Editing a nanobody against a bacterial DUF4364 family protein

The target is a bacterial DUF4364 family protein: MAKDSMVLCGANSYEEKYYLGESFRSLPQSVQDELKIMCVLFVHDVGGIFLIEYDAEGKLQFKTEAAEGDYTYDEIGAALKVKELQRKKEGLMRSLELYYQVVIDGAREIHV

The starting nanobody, numbered sequentially along its chain rather than by an antibody scheme: EVQLVESGGGLVQAGGSLRLSCVASGIDDGSLFMAWYRQPPGNERDWVATIFFDKTVYADSVKGRFTVSRDNAKNTLYLQMNSLEPEDTATYYCWDRVFKIWGQGTLVTVSS

Every structure and outcome here is a computer prediction, not a laboratory measurement.

1. The predicted effect of G30S+L32F on binding is positive. Both edits lie in the binder's CDR1. F32 keeps the backbone hydrogen bond and packing that leucine had with target S95, and its larger ring also reaches target L92. S30, like the glycine before it, only grazes the target. Nearby, binder D29 gains a hydrogen bond to the backbone of target G91 and no longer sits near the like charge of target E34. Neither edit can be credited alone, and both enter the running best.

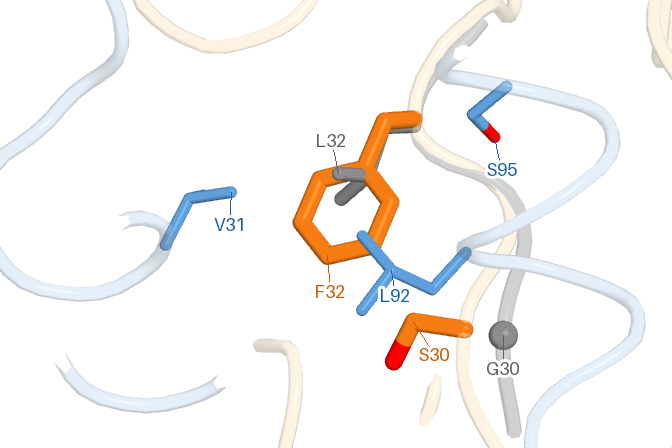
G30S and L32F beside target V31, L92 and S95, with old side chains gray, new ones orange and target residues blue. In every panel, a dashed line is a polar contact in that particular model; the discussion ignores those that don't recur across predictions.

2. The interaction made by the D29G variant is predicted to lose much strength against the running best. Binder D29 rests against target K89 and G91 and hydrogen-bonds to the backbone of G91 and L92, in a helical region. Glycine has no side chain to do this and merely brushes target K88. The aspartate probably anchors CDR1, so it stays.

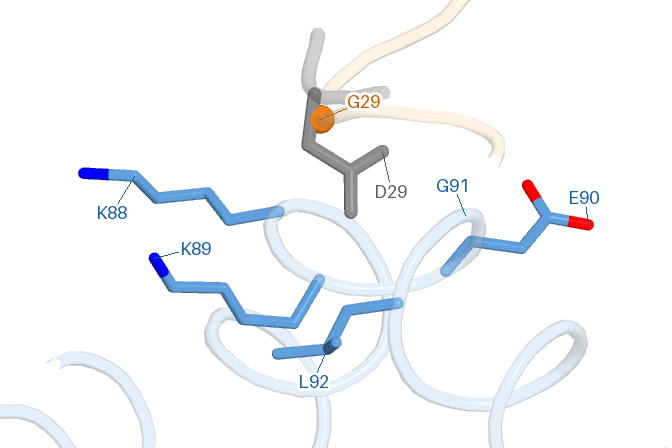
D29G beside target residues K88 through L92.

3. For this binder, D29S+F32L is expected to hinder binding. Serine, also short and polar, keeps the hydrogen bonds to the backbone of target G91 and L92 but lies less closely against G91. Leucine at binder position 32 gives up the ring's contact with target L92. Either loss could matter, and the pair is dropped.

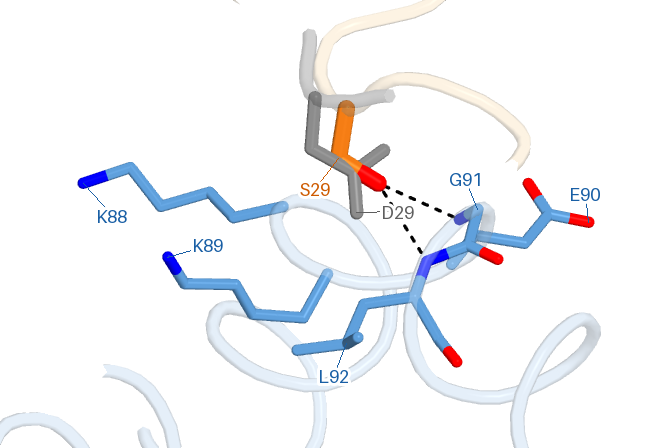
D29S beside target residues K88 through L92.

4. D29L leaves the nanobody a much weaker binder in the prediction. Leucine resembles aspartate in shape, but its side chain cannot form hydrogen bonds. It finds no lasting contact with the target, and the binder adopts a different pose. This suggests that the site needs polar atoms, and D29 is retained.

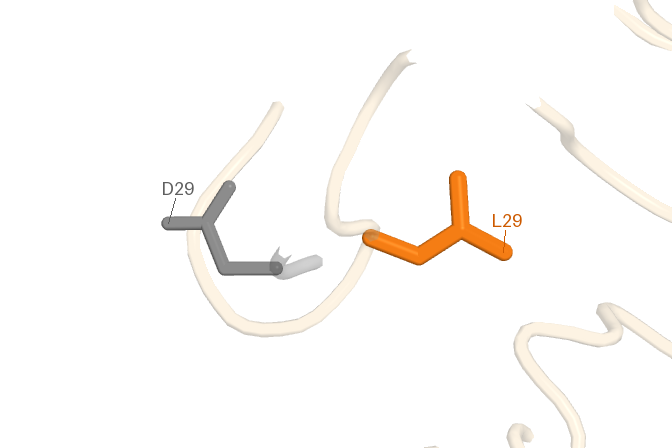
D29L with the old binder laid onto the new pose, and no target residue close enough to draw.

5. With I27Y applied, predicted binding to the target is reduced. Binder I27, in CDR1, only skims target G91, and tyrosine makes no stable contact. Elsewhere, binder D29 comes near target E34 again, and binder K55 replaces T50 against target I110. The larger residue may shift the binder indirectly. The edit is set aside.

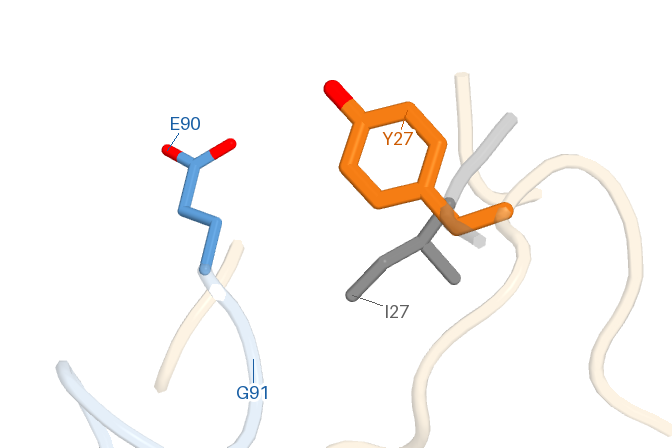
I27Y near target E90 and G91.

6. The computed effect of S30G on binding is negative. This reversal tests half of round 1. Glycine loses serine's faint touch on target S95, and binder D29 again approaches target E34, where like charges repel. Serine therefore seems useful despite its scant contact, perhaps by steadying the loop, and it remains.

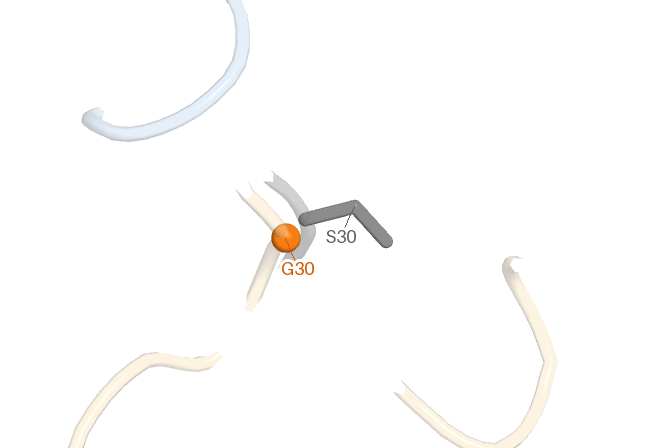
S30G, with no target residue close enough to draw.

7. The interaction made by the F32L+F33V variant is predicted to gain strength over the running best. Both CDR1 side chains shrink: L32 lets go of target L92 but holds S95, while V33 lets go of target I110 but holds L98. Meanwhile, binder F52 gains contact with target V103 and binder R97 with target L98, although binder D29 is back near target E34. Less bulk may let neighboring residues settle closer. The edits cannot be credited separately, and both are carried forward.

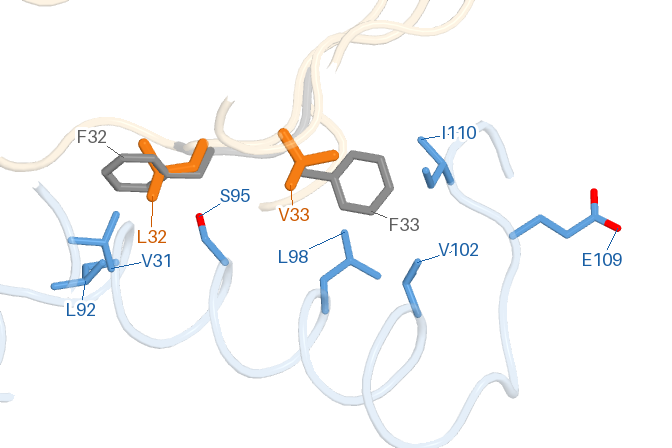
F32L and F33V among target V31, L92, S95, L98, V102, E109 and I110.

8. For this binder, D29Y+L32A is expected to hinder binding severely. Tyrosine removes the charge conflict with target E34, but it also forfeits aspartate's hydrogen bonds and holds no contact of its own. Alanine keeps the backbone hydrogen bond to target S95 without leucine's packing. Both positions give something up, and neither edit is kept.

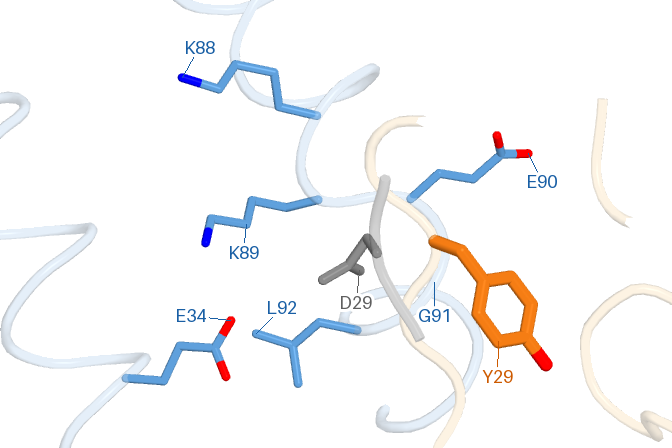
D29Y beside target E34 and residues K88 through L92.

9. D29W+V57Y leaves the nanobody a weaker binder in the model. Tryptophan, like leucine and tyrosine at position 29, fails to engage the target. In CDR2, Y57 lies against target I110 as valine did, while binder T50 loses that contact. The missing aspartate is a plausible cause, though this pair cannot establish it. The running best stands.

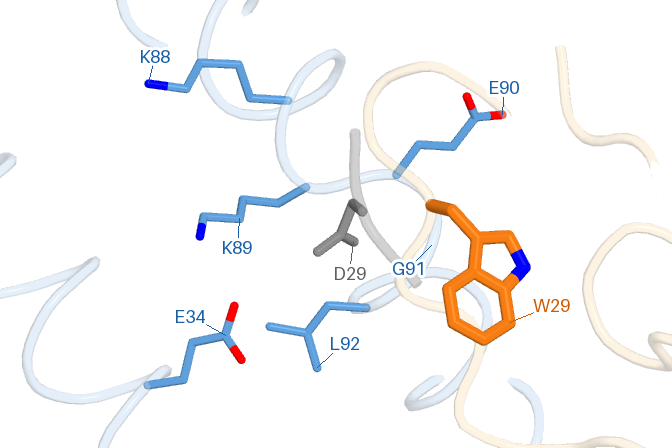
D29W beside target E34 and residues K88 through L92.

10. With S30A+F52Y applied, predicted binding to the target is greatly reduced. Alanine grazes target G91 and L92 just as serine does. The larger change in contacts is in CDR2, where binder F52 sits among target L98, Y99, V102, V103 and I110, and tyrosine retains only I110. Binder R97 also loses its hydrogen bond to the backbone of target I110. A hydroxyl may be hard to accommodate in this hydrophobic patch, though S30A could contribute. Both edits are discarded.

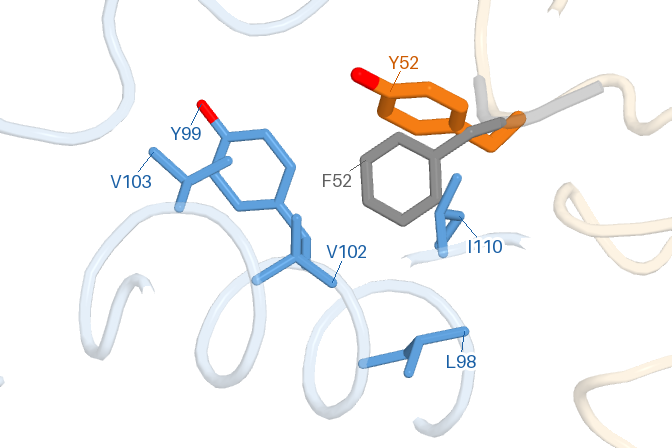
F52Y with target L98, Y99, V102, V103 and I110.

11. The predicted effect of V98Y on binding is strongly negative. Binder V98, in CDR3, nestles against target R94 and S95 on a helix. With tyrosine, the binder cannot be placed reliably, so there are no new contacts to read. The ring may simply be too large for the space, and valine stays.

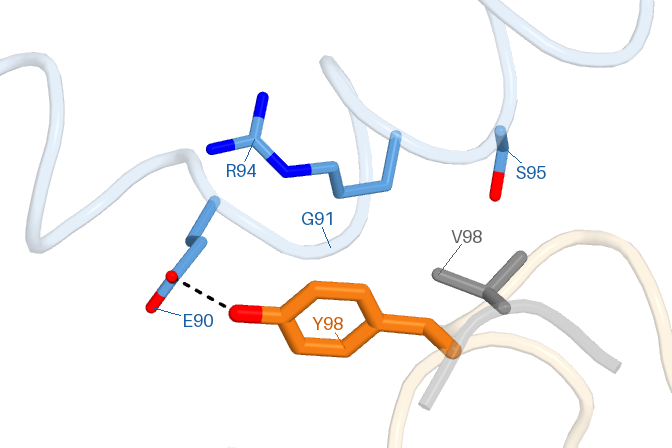
V98Y near target E90, G91, R94 and S95.

12. The interaction made by the L32S+T50G variant is predicted to lose much strength against the running best. S32 keeps the backbone hydrogen bond to target S95 but loses leucine's packing. In CDR2, glycine gives up threonine's contact with target I110 and just brushes V112. Binder D29 also slips from target G91, and binder F53 from target L27. Trimming both side chains appears to loosen the wider interface, and the pair is dropped.

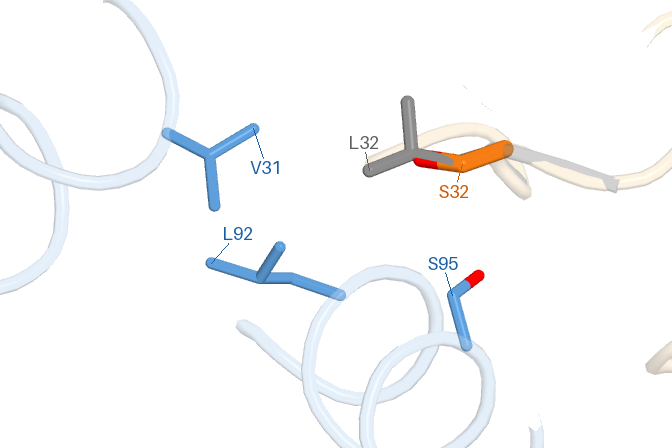
L32S beside target V31, L92 and S95.

13. For this binder, S30R is expected to help binding. Where serine hardly meets the target, arginine's long, positively charged side chain reaches target E34 and forms a salt bridge. Binder D29 is also no longer close to that glutamate, so an attraction replaces a repulsion. In CDR3, binder F99 gains contact with target R94, while binder K100 comes near the like charge of target R108. The salt bridge is the likeliest reason for the gain, and R30 joins the running best.

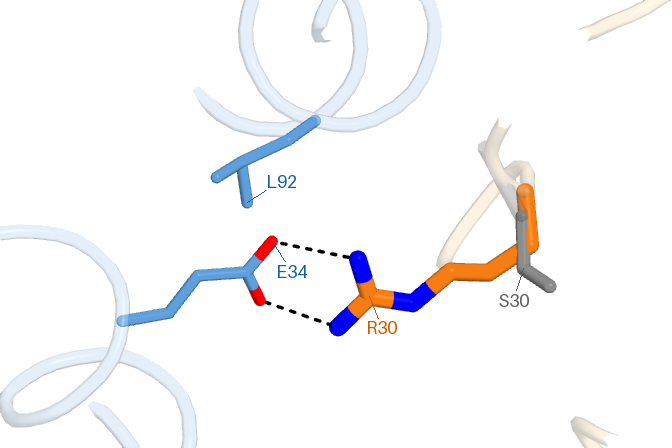
S30R with target E34 and L92.

14. L32S leaves the nanobody a much weaker binder in the prediction. Tested without T50G, the edit removes the side chain that leans on target S95, and no dependable binding arrangement emerges. Together with the alanine and serine variants of rounds 8 and 12, this suggests that binder position 32 needs hydrophobic bulk. Leucine is retained.

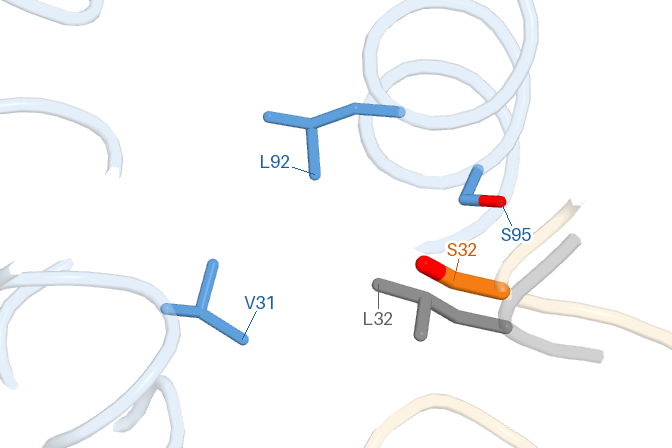
L32S beside target V31, L92 and S95.

15. With F52V+D54N applied, predicted binding to the target is sharply reduced. Valine still touches target Y99 and I110 but falls short of V102 and V103, which the binder's phenylalanine reaches. N54, also in CDR2, rests on target P28 as aspartate does, and binder D29 returns to the vicinity of target E34. An underfilled hydrophobic patch is a reasonable explanation, although the lost charge at position 54 may count too. Neither edit is kept.

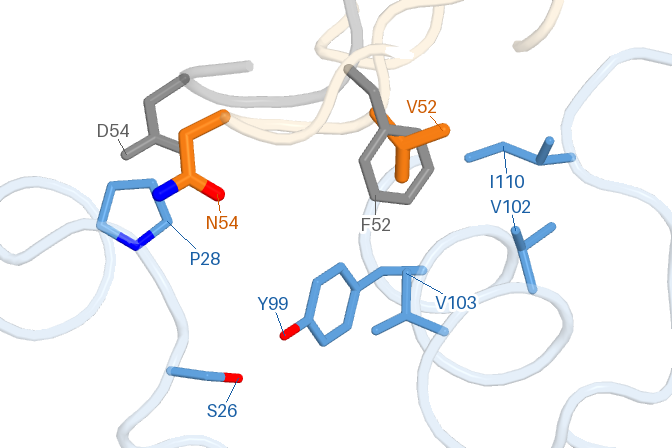
F52V and D54N with target S26, P28, Y99, V102, V103 and I110.

16. The computed effect of D29G on binding, now with R30 present, is negative. Aspartate's hydrogen bonds to target G91 and L92 disappear again. This time the backbone of binder G29 bonds to that of target K88, and the backbone of binder R30 to that of target L92. These substitutes may explain why the loss is milder than in round 2, but D29 stays.

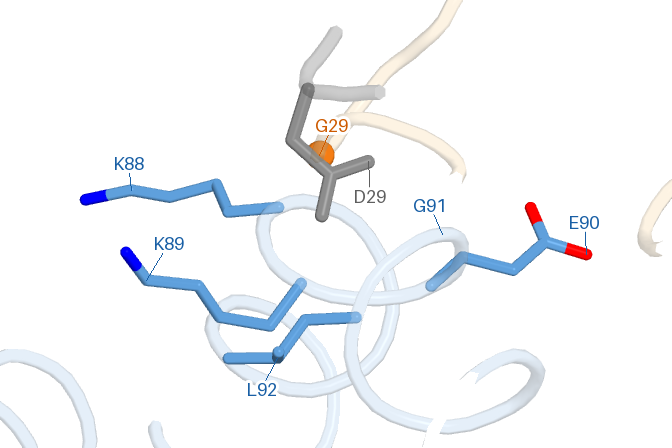
D29G beside target residues K88 through L92.

17. The interaction made by the F53Y variant is predicted to keep roughly the strength of the running best. Binder F53, in CDR2, lies among target L27, P28, V31, S95, L96 and Y99. Tyrosine preserves most of this packing, loses it at L96, and hydrogen-bonds to the backbone of S95 and L96. Those bonds may just repay the cost of burying a hydroxyl. With no clear gain, phenylalanine remains.

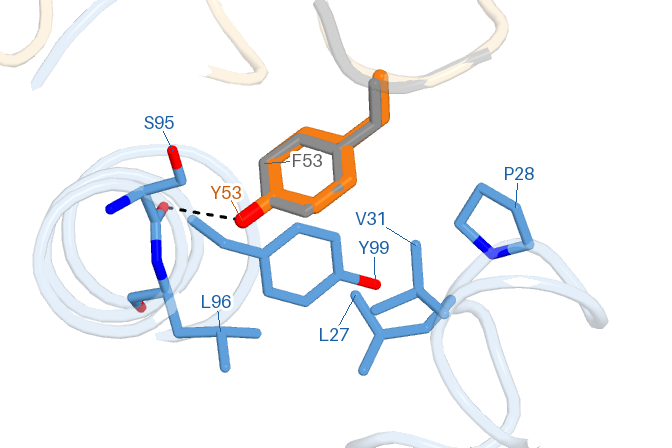
F53Y among target L27, P28, V31, S95, L96 and Y99.

18. For this binder, I27P+F52Y is expected to hinder binding greatly. Proline loses isoleucine's light touch on target G91. Y52 again holds only target I110, giving up Y99, V102 and V103, and binder R97 loses its hydrogen bond to the backbone of target E109. The echo of round 10 points toward F52Y, although it is never tested alone. Both edits are dropped.

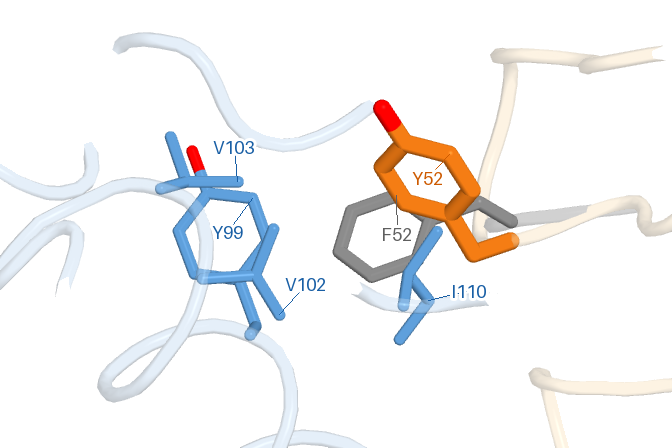
F52Y with target Y99, V102, V103 and I110.

The best design overall comes from round 13 and differs from the start by G30R+F33V. It is predicted to bind far better than the starting nanobody, with a confidently modelled interface.

Its sequence is: EVQLVESGGGLVQAGGSLRLSCVASGIDDRSLVMAWYRQPPGNERDWVATIFFDKTVYADSVKGRFTVSRDNAKNTLYLQMNSLEPEDTATYYCWDRVFKIWGQGTLVTVSS

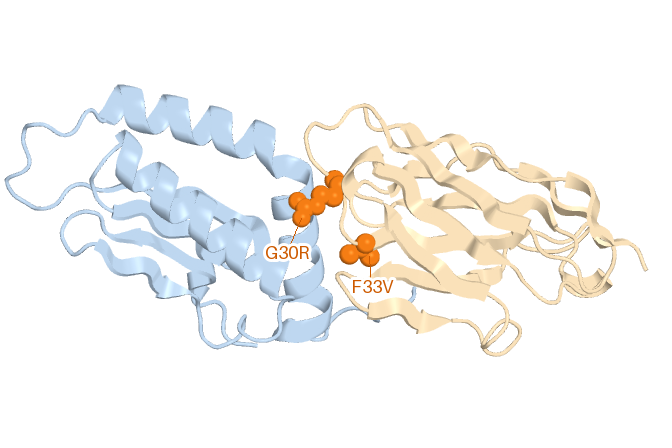
The final complex, with the target pale blue, the binder pale orange and the side chains that differ from the start as orange spheres.

For this target, the predictions favor polar anchors beside closely fitted hydrophobic packing. In CDR1, they favor aspartate at binder position 29, bonded to the backbone of target G91 and L92, and arginine at 30, paired with target E34. Binder position 32 suits a sizeable hydrophobic residue against target S95, and leucine there works well with valine at 33, which meets target L98.

In CDR2, they favor phenylalanine at 52 for the patch formed by target Y99, V102, V103 and I110. Position 53 accepts phenylalanine or tyrosine against target L27, P28 and V31. In CDR3, the compact binder V98 fits against target R94 and S95. Binder R97 bonds to the backbone of the target's C-terminal loop and binder F99 covers target E90, G91 and R94, though neither is varied here.

The predictions disfavor glycine or large hydrophobic residues at binder position 29, small residues at 32, and tyrosine at 27 or 98. Tyrosine and valine at 52 also look best avoided, although that evidence comes only from paired edits.